# Editing a nanobody against a Fibrobacter DUF4258 protein

The target, a DUF4258 domain-containing protein from an unclassified Fibrobacter: MNITDHAADQMKKRGFTAEMLGKLVKGRYWLKLSPQRKDRYLITGFVDGKWWTVVTEKDLYTMVTVRRAHASEIEGD

The starting binder, a nanobody (VHH): QVQLQESGGGLVQAGGSLRLSCAASGTTDSIFITGWYRQAPGKERELVAGITSFGDTNYADSVKSRFTISRDNAKNTVYLQMNSLKPEDTAVYYCAAITNRRGIRRYWGQGTQVTVSS

Folding the sequences together gives this model.
Amino acid sequence: MNITDHAADQMKKRGFTAEMLGKLVKGRYWLKLSPQRKDRYLITGFVDGKWWTVVTEKDLYTMVTVRRAHASEIEGD
Amino acid sequence: QVQLQESGGGLVQAGGSLRLSCAASGTTDSIFITGWYRQAPGKERELVAGITSFGDTNYADSVKSRFTISRDNAKNTVYLQMNSLKPEDTAVYYCAAITNRRGIRRYWGQGTQVTVSS
Repeated sequence: MNITDHAADQMKKRGFTAEMLGKLVKGRYWLKLSPQRKDRYLITGFVDGKWWTVVTEKDLYTMVTVRRAHASEIEGD
Repeated sequence: QVQLQESGGGLVQAGGSLRLSCAASGTTDSIFITGWYRQAPGKERELVAGITSFGDTNYADSVKSRFTISRDNAKNTVYLQMNSLKPEDTAVYYCAAITNRRGIRRYWGQGTQVTVSS
């Protein structure tokens, strides 16, 4: 995955590692278009007891940021 | 580690249909997203449709309701059913697989031409 400088900084700040990214995509995850940015996609999954959201560009491959998931992203729909 | 082979392209009249296939080989159990992209002459390659390993799908607005992405896990093949084709759908269509094996990687097929005549 292409990791932007900002995404790398957020990974370090929030304790989200490359190993955790592997766990996220190997587990149950959701892929949704961002409701705020039509040029962004959200990949949300449960890793190490917490819900995380990876934000990508339209290519589904360039990570823009990573953060704890919002409640609406967990509850689906 | 993953090889992709597209097929099913060709020449079709406007309003017609085509089904594209993307057959995957190699370490296919590492694939977590497969996408169909297209590139028209003079334009950038754009995402058309994506499907996750759990079957969740997403579509570009320009193809919603006309195109359907699906997967046959037994054949390691992802399909793009294209209905109500328009001349503006003319492009080279590429499949891409995103894998998680020693990092997140993306693999491309060689592409298949779709030409929609009026």

The site on the target spans strand residues Tyr29 to Leu33, Tyr41 and Ile43, a helix bearing Leu21, Gly22, Val25 and Lys26, and loop residues that include Met1, Gly27, Arg28 and Asp59 to Tyr61. Residues are numbered sequentially along each chain, without an antibody scheme.

All structures and outcomes here are computed predictions, and none is measured. Each mutant makes one edit to the working design, the best binder up to that point, and is compared with it.

## Ile98 to Pro

What happens when Ile98 in CDR3 becomes Pro?

The mutant ranks far worse. Ile98 rests against the target's Leu60, whereas the proline version cannot be placed reliably on the target. Proline shortens the side chain's reach, constrains the backbone and removes its amide hydrogen, so both packing and the shape of the CDR3 base may suffer.

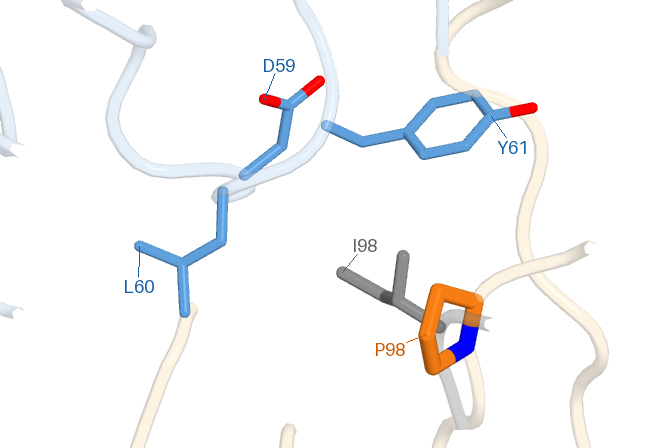
Ile98 to Pro, laid onto the earlier design's pose, with the old side chain gray, the new one orange and target Asp59, Leu60 and Tyr61 blue. Throughout, dashed lines are the polar contacts of just the one model drawn; the discussion ignores those that don't recur across predictions.

## Phe54 to Leu

How does the binder fare with Leu in place of Phe54 in CDR2?

The modelled interface deteriorates. Phe54 lies against target Gly27, Arg28 and Tyr29, and with leucine the pose becomes uncertain. Both side chains are hydrophobic, which suggests that the size and flat shape of the phenyl ring matter here.

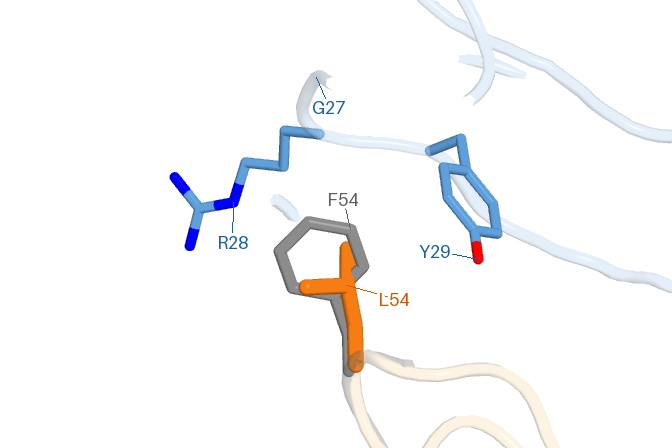
Phe54 to Leu beside target Gly27, Arg28 and Tyr29.

## Arg106 to Asn

What follows from changing CDR3's Arg106 to Asn?

This mutant ranks worse. Arg106 forms a salt bridge with the target's Asp59 and leans on its Tyr61. Asparagine is neutral and much shorter, so it probably replaces neither interaction, although the model is too uncertain to show its contacts.

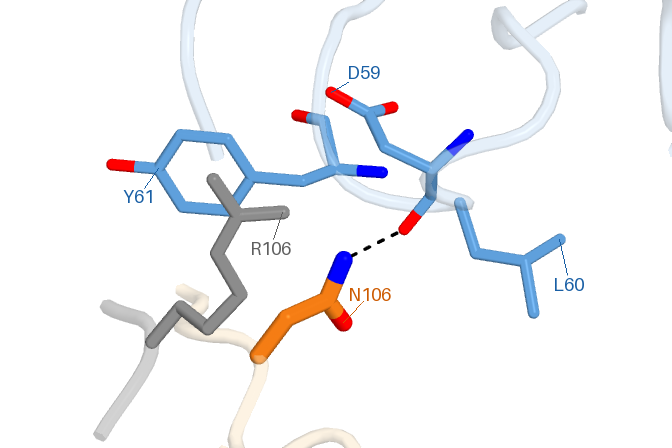
Arg106 to Asn near the target's Asp59, Leu60 and Tyr61.

## Ile33 to Arg

Where does editing Ile33 to Arg, in CDR1, leave the design?

It ranks far worse. Ile33 only grazes target Tyr29, Leu31, Ile43 and Leu60, so lost contacts hardly explain the drop, and the mutant has no dependable pose. Those neighbours are largely hydrophobic, however, and may leave a long, charged side chain short of both room and water.

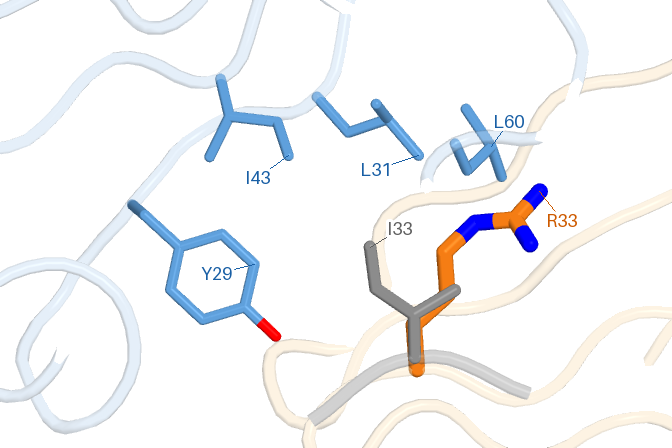
Ile33 to Arg, overlaid on the earlier pose, among target Tyr29, Leu31, Ile43 and Leu60.

## Phe54 to Trp

What is the effect of turning Phe54 in CDR2 into Trp?

The result ranks worse. The phenyl ring's contacts with target Gly27, Arg28 and Tyr29 give way to an unsettled model. Since leucine also falls short, the position seems to prefer phenylalanine's particular dimensions, beyond being hydrophobic or aromatic.

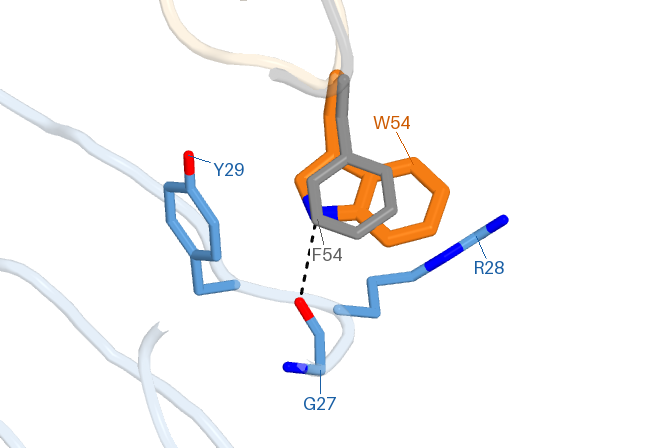
Phe54 to Trp with the target's Gly27, Arg28 and Tyr29.

## Thr52 to Met

How does the interface respond when CDR2's Thr52 becomes Met?

The modelled interface deteriorates sharply. Thr52 sits against Tyr29 and Leu31 on the target's strand, and no trustworthy arrangement emerges with methionine. The longer side chain plausibly crowds a place where CDR2 needs to approach closely.

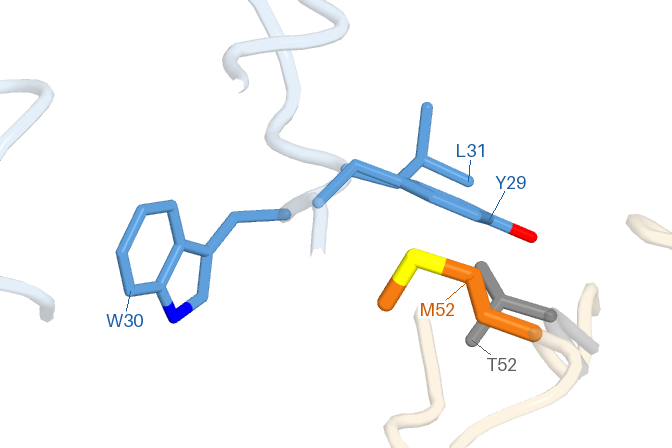
Thr52 to Met alongside target Tyr29, Trp30 and Leu31.

## Arg106 to Glu

What does exchanging Arg106 for Glu do in CDR3?

It makes the design rank far worse. Arginine pairs with target Asp59 and touches target Tyr61, while glutamate's placement is unresolved. A negative charge near Asp59 would be repelled, which may explain why this edit costs more than neutral asparagine does.

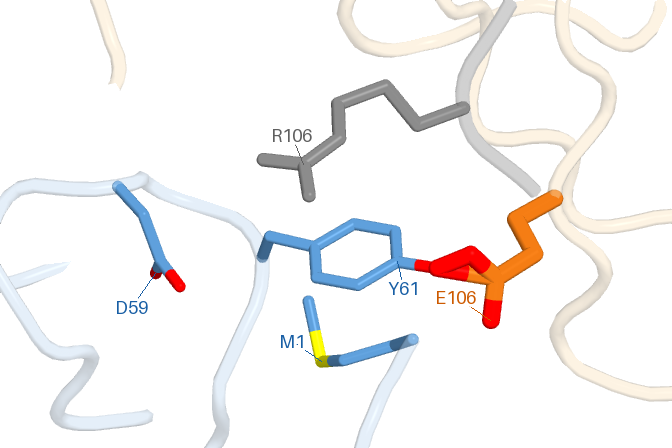
Arg106 to Glu near target Met1, Asp59 and Tyr61.

## Ser53 to Phe

How does a mutant with Phe instead of Ser53 in CDR2 compare?

It ranks far worse than the working design. Ser53 hydrogen-bonds to target Tyr29 through both backbone and side chain, and the mutant yields no credible pose. Phenylalanine lacks the hydroxyl, and its bulk could also push the backbone out of bonding range.

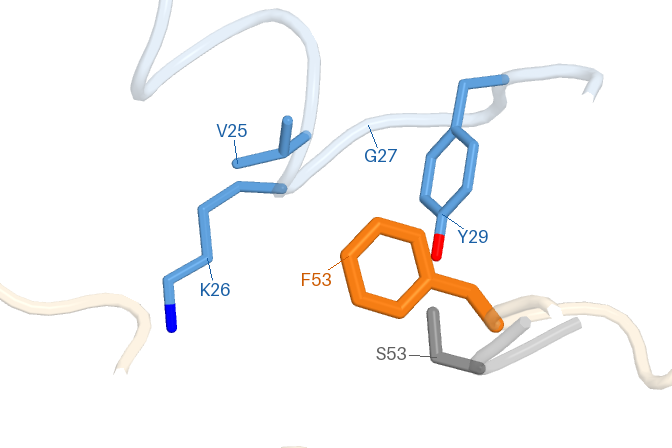
Ser53 to Phe, superposed on the earlier pose, with target Val25, Lys26, Gly27 and Tyr29.

## Asp56 to Phe

What comes of replacing Asp56 in CDR2 with Phe?

The modelled interface deteriorates greatly. Asp56 makes a salt bridge with the target's Arg28, while contacts for phenylalanine cannot be assigned with confidence. The edit removes a charge and polar groups while adding bulk, and any of these changes could be responsible.

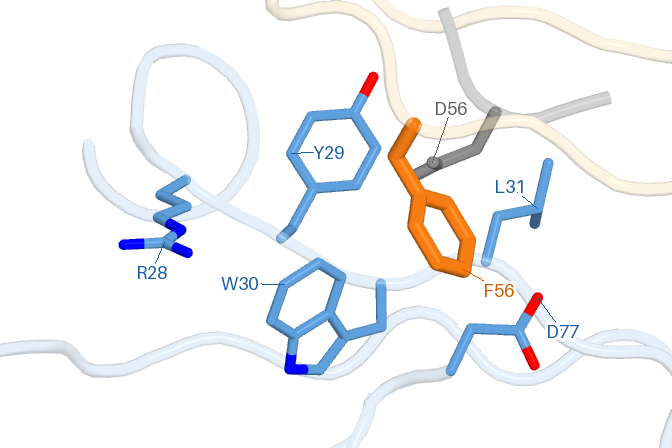
Asp56 to Phe with target Arg28, Tyr29, Trp30, Leu31 and Asp77.

## Phe32 to Arg

Which way does the ranking move when Phe32 in CDR1 becomes Arg?

The design ranks far worse. Phe32 presses against target Val25 and Tyr29 and makes a backbone hydrogen bond to the latter. The mutant's pose is unreliable, but a flexible, charged side chain is probably a poor match for this nonpolar patch.

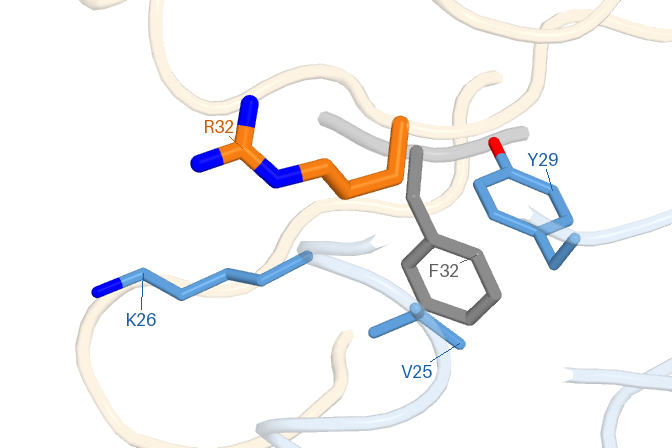
Phe32 to Arg beside the target's Val25, Lys26 and Tyr29.

## Asp56 to Trp

What if Asp56 in CDR2 changes to Trp?

This mutant ranks far worse. Aspartate's pairing with target Arg28 is no longer possible, and the prediction settles on no clear alternative. Taken with the phenylalanine result, this suggests that a small polar residue suits this spot beside the target's strand better than a large ring.

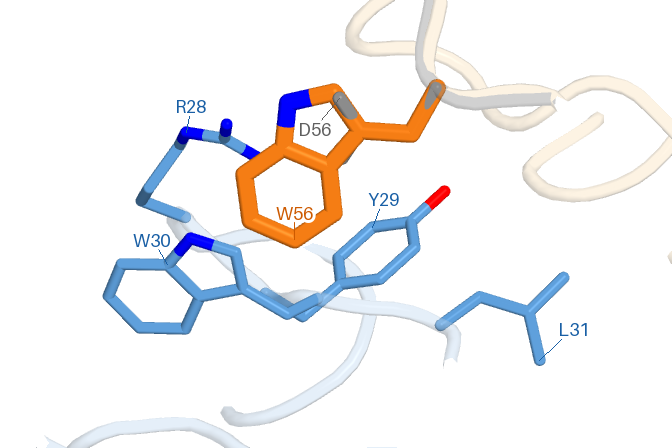
Asp56 to Trp, placed on the earlier pose, near target Arg28, Tyr29, Trp30 and Leu31.

## Ile104 to Tyr

How does the design respond to Tyr in place of CDR3's Ile104?

Its modelled interface deteriorates. Ile104 nestles among target Met1, Leu21 and Tyr61, and its backbone hydrogen-bonds to the Met1 backbone and to Tyr61. With tyrosine the geometry is in doubt. The larger ring may fit this hydrophobic cluster poorly and disturb those bonds.

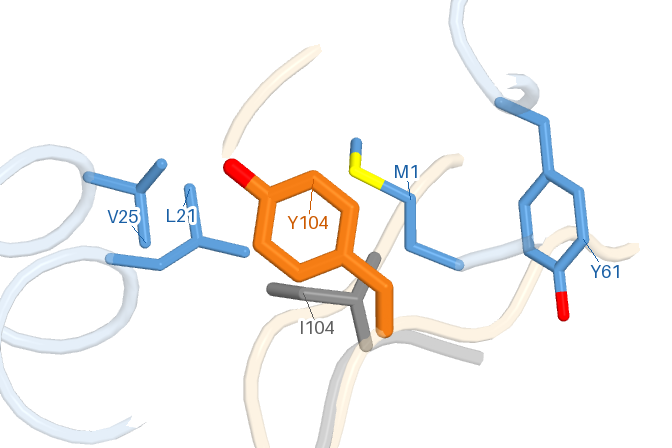
Ile104 to Tyr among target Met1, Leu21, Val25 and Tyr61.

## Phe32 to Gly

What results from editing Phe32 to Gly in CDR1?

The mutant ranks far worse, and its position on the target is unclear. Glycine could in principle keep the backbone bond to target Tyr29, but it has no side chain to cover that residue or Val25. As with arginine, the loss of nonpolar packing is a likely cause, perhaps compounded by a looser loop.

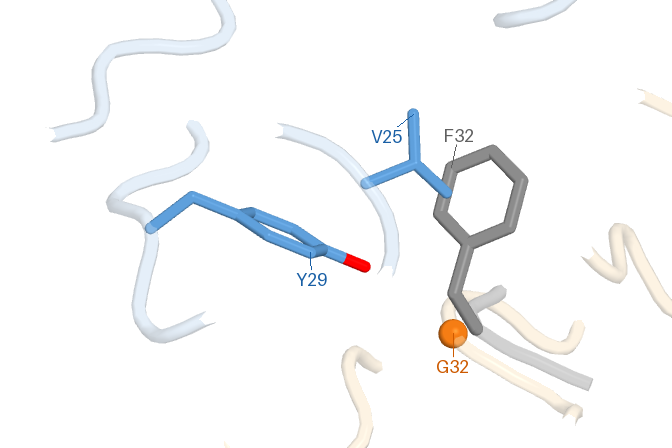
Phe32 to Gly next to target Val25 and Tyr29.

## Thr52 to Ser

Where does the binder stand once Thr52 in CDR2 becomes Ser?

It ranks better, and Ser52 enters the working design. Serine keeps threonine's contacts with target Tyr29 and Leu31, so the visible differences lie elsewhere. Binder Ile33 now packs against Leu31, and binder Asp56 trades its salt bridge with target Arg28 for a hydrogen bond to the Leu31 backbone.

Removing a methyl group may let the loops settle closer to the strand, consistent with methionine's poor showing. The trade also suggests that the aromatic edits at binder position 56 cost more than just a salt bridge.

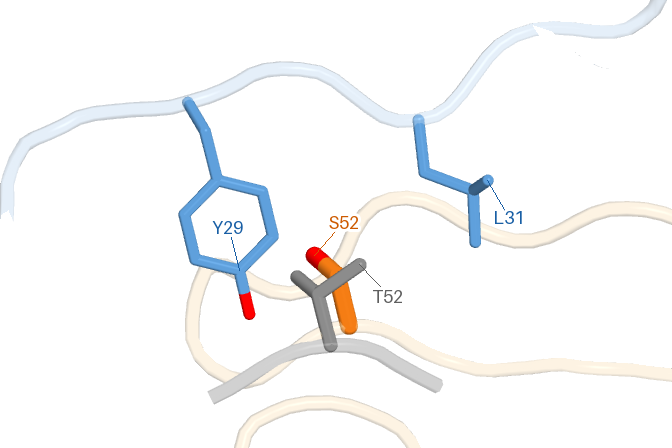
Thr52 to Ser with the target's Tyr29 and Leu31.

## Ile98 to Met

What happens with Met substituted for Ile98 in CDR3?

The modelled interface improves, and Met98 is carried forward with Ser52. In the working design Ile98 touches target Leu60 and Tyr61, and methionine touches the same pair, so the contacts alone do not explain the gain. An unbranched, flexible side chain may mould itself better to that surface.

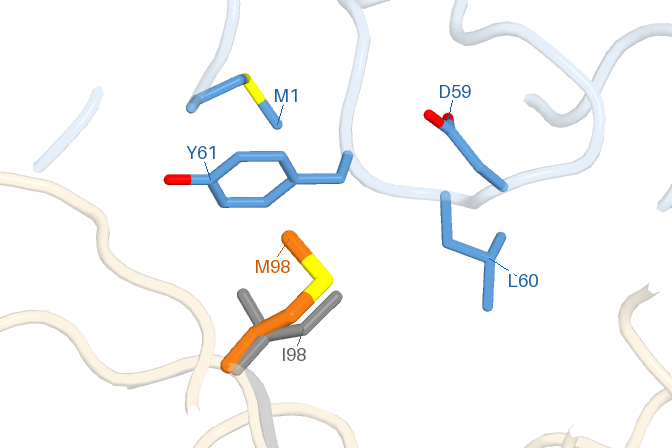
Ile98 to Met near target Met1, Asp59, Leu60 and Tyr61.

## Asn58 to Val

How does changing CDR2's Asn58 to Val affect the ranking?

The mutant ranks far better, and Val58 joins the working design. Asn58 hydrogen-bonds to the backbone of target Leu31 and Leu33 and rests on target Tyr41. Valine gives up those bonds and packs against the target's Leu31, Lys32 and Tyr41. Elsewhere, binder Arg106 gains a hydrogen bond to the backbone of target Asp59.

A polar group must shed water to bond at an interface, so its net benefit can be small. Here, compact hydrophobic packing appears to be worth more.

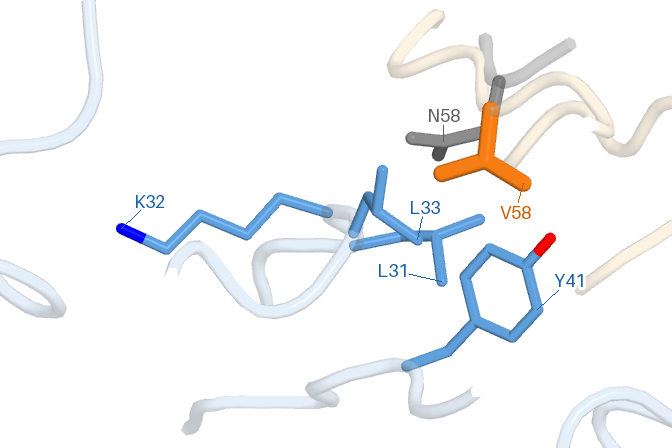
Asn58 to Val beside target Leu31, Lys32, Leu33 and Tyr41.

## Met98 to Trp

What is the outcome when Met98 in CDR3 becomes Trp?

The design ranks worse, so Met98 stays. Tryptophan retains the packing against target Leu60 and Tyr61 and adds a hydrogen bond to the Leu60 backbone, which leaves the decline unexplained by contacts. Its large, rigid ring may be harder to accommodate than methionine's pliable chain.

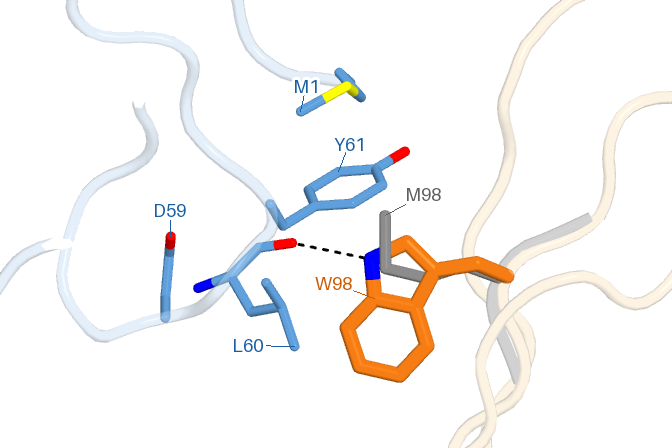
Met98 to Trp with the target's Met1, Asp59, Leu60 and Tyr61.

## The resulting design

The best design overall combines Thr52 to Ser, Asn58 to Val and Ile98 to Met. It ranks far better than the starting binder, and its interface is predicted with confidence.

Its sequence: QVQLQESGGGLVQAGGSLRLSCAASGTTDSIFITGWYRQAPGKERELVAGISSFGDTVYADSVKSRFTISRDNAKNTVYLQMNSLKPEDTAVYYCAAMTNRRGIRRYWGQGTQVTVSS

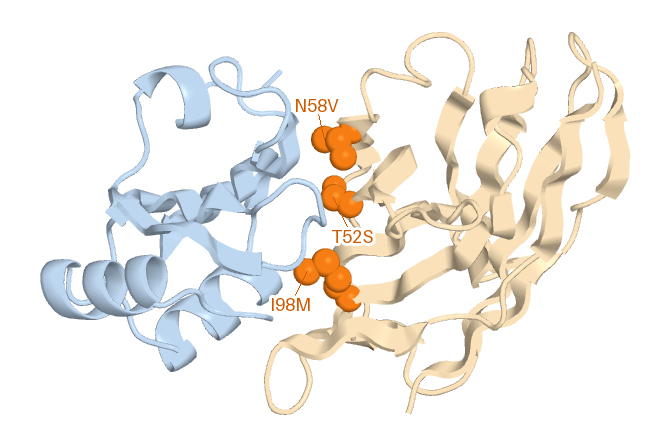
The whole final complex, with the target pale blue, the binder pale orange and the side chains that differ from the start as orange spheres.

## What this target wants from a binder

Along the target's stretch from Val25 to Lys32, the predictions favor a close fit from CDR1 and CDR2. Binder Phe32 and Phe54 supply phenyl rings that both meet target Tyr29, while Ile33 and Val58 bring compact hydrophobic side chains to target Leu31. Small residues are preferred at binder positions 52, 53 and 56: Ser52 for fit, and Ser53 and Asp56 for hydrogen bonds.

Around target Asp59 to Tyr61, the predictions favor a flexible hydrophobic Met98 and a long, positive Arg106 on the binder. In the final model, that arginine bonds to the Asp59 backbone and lies against Tyr61, without its original salt bridge. Binder Ile104 provides aliphatic packing against target Met1, Leu21 and Val25.

Several binder positions contribute contacts but remain untested. Asn100 meets the target's helix, and in the framework, Tyr37 bonds to target Asp59, Leu47 touches target Tyr41 and Leu60, and Asp61 pairs with target Lys38.

On the binder, the predictions disfavor bulky residues at 52, 53 and 56, arginine at 32 or 33, glycine at 32, leucine at 54, proline at 98, and asparagine or especially glutamate at 106. Larger aromatic side chains at 54, 98 and 104 also rank worse. Overall, they favor side chains whose size and shape suit the site, even at the cost of a hydrogen bond or salt bridge.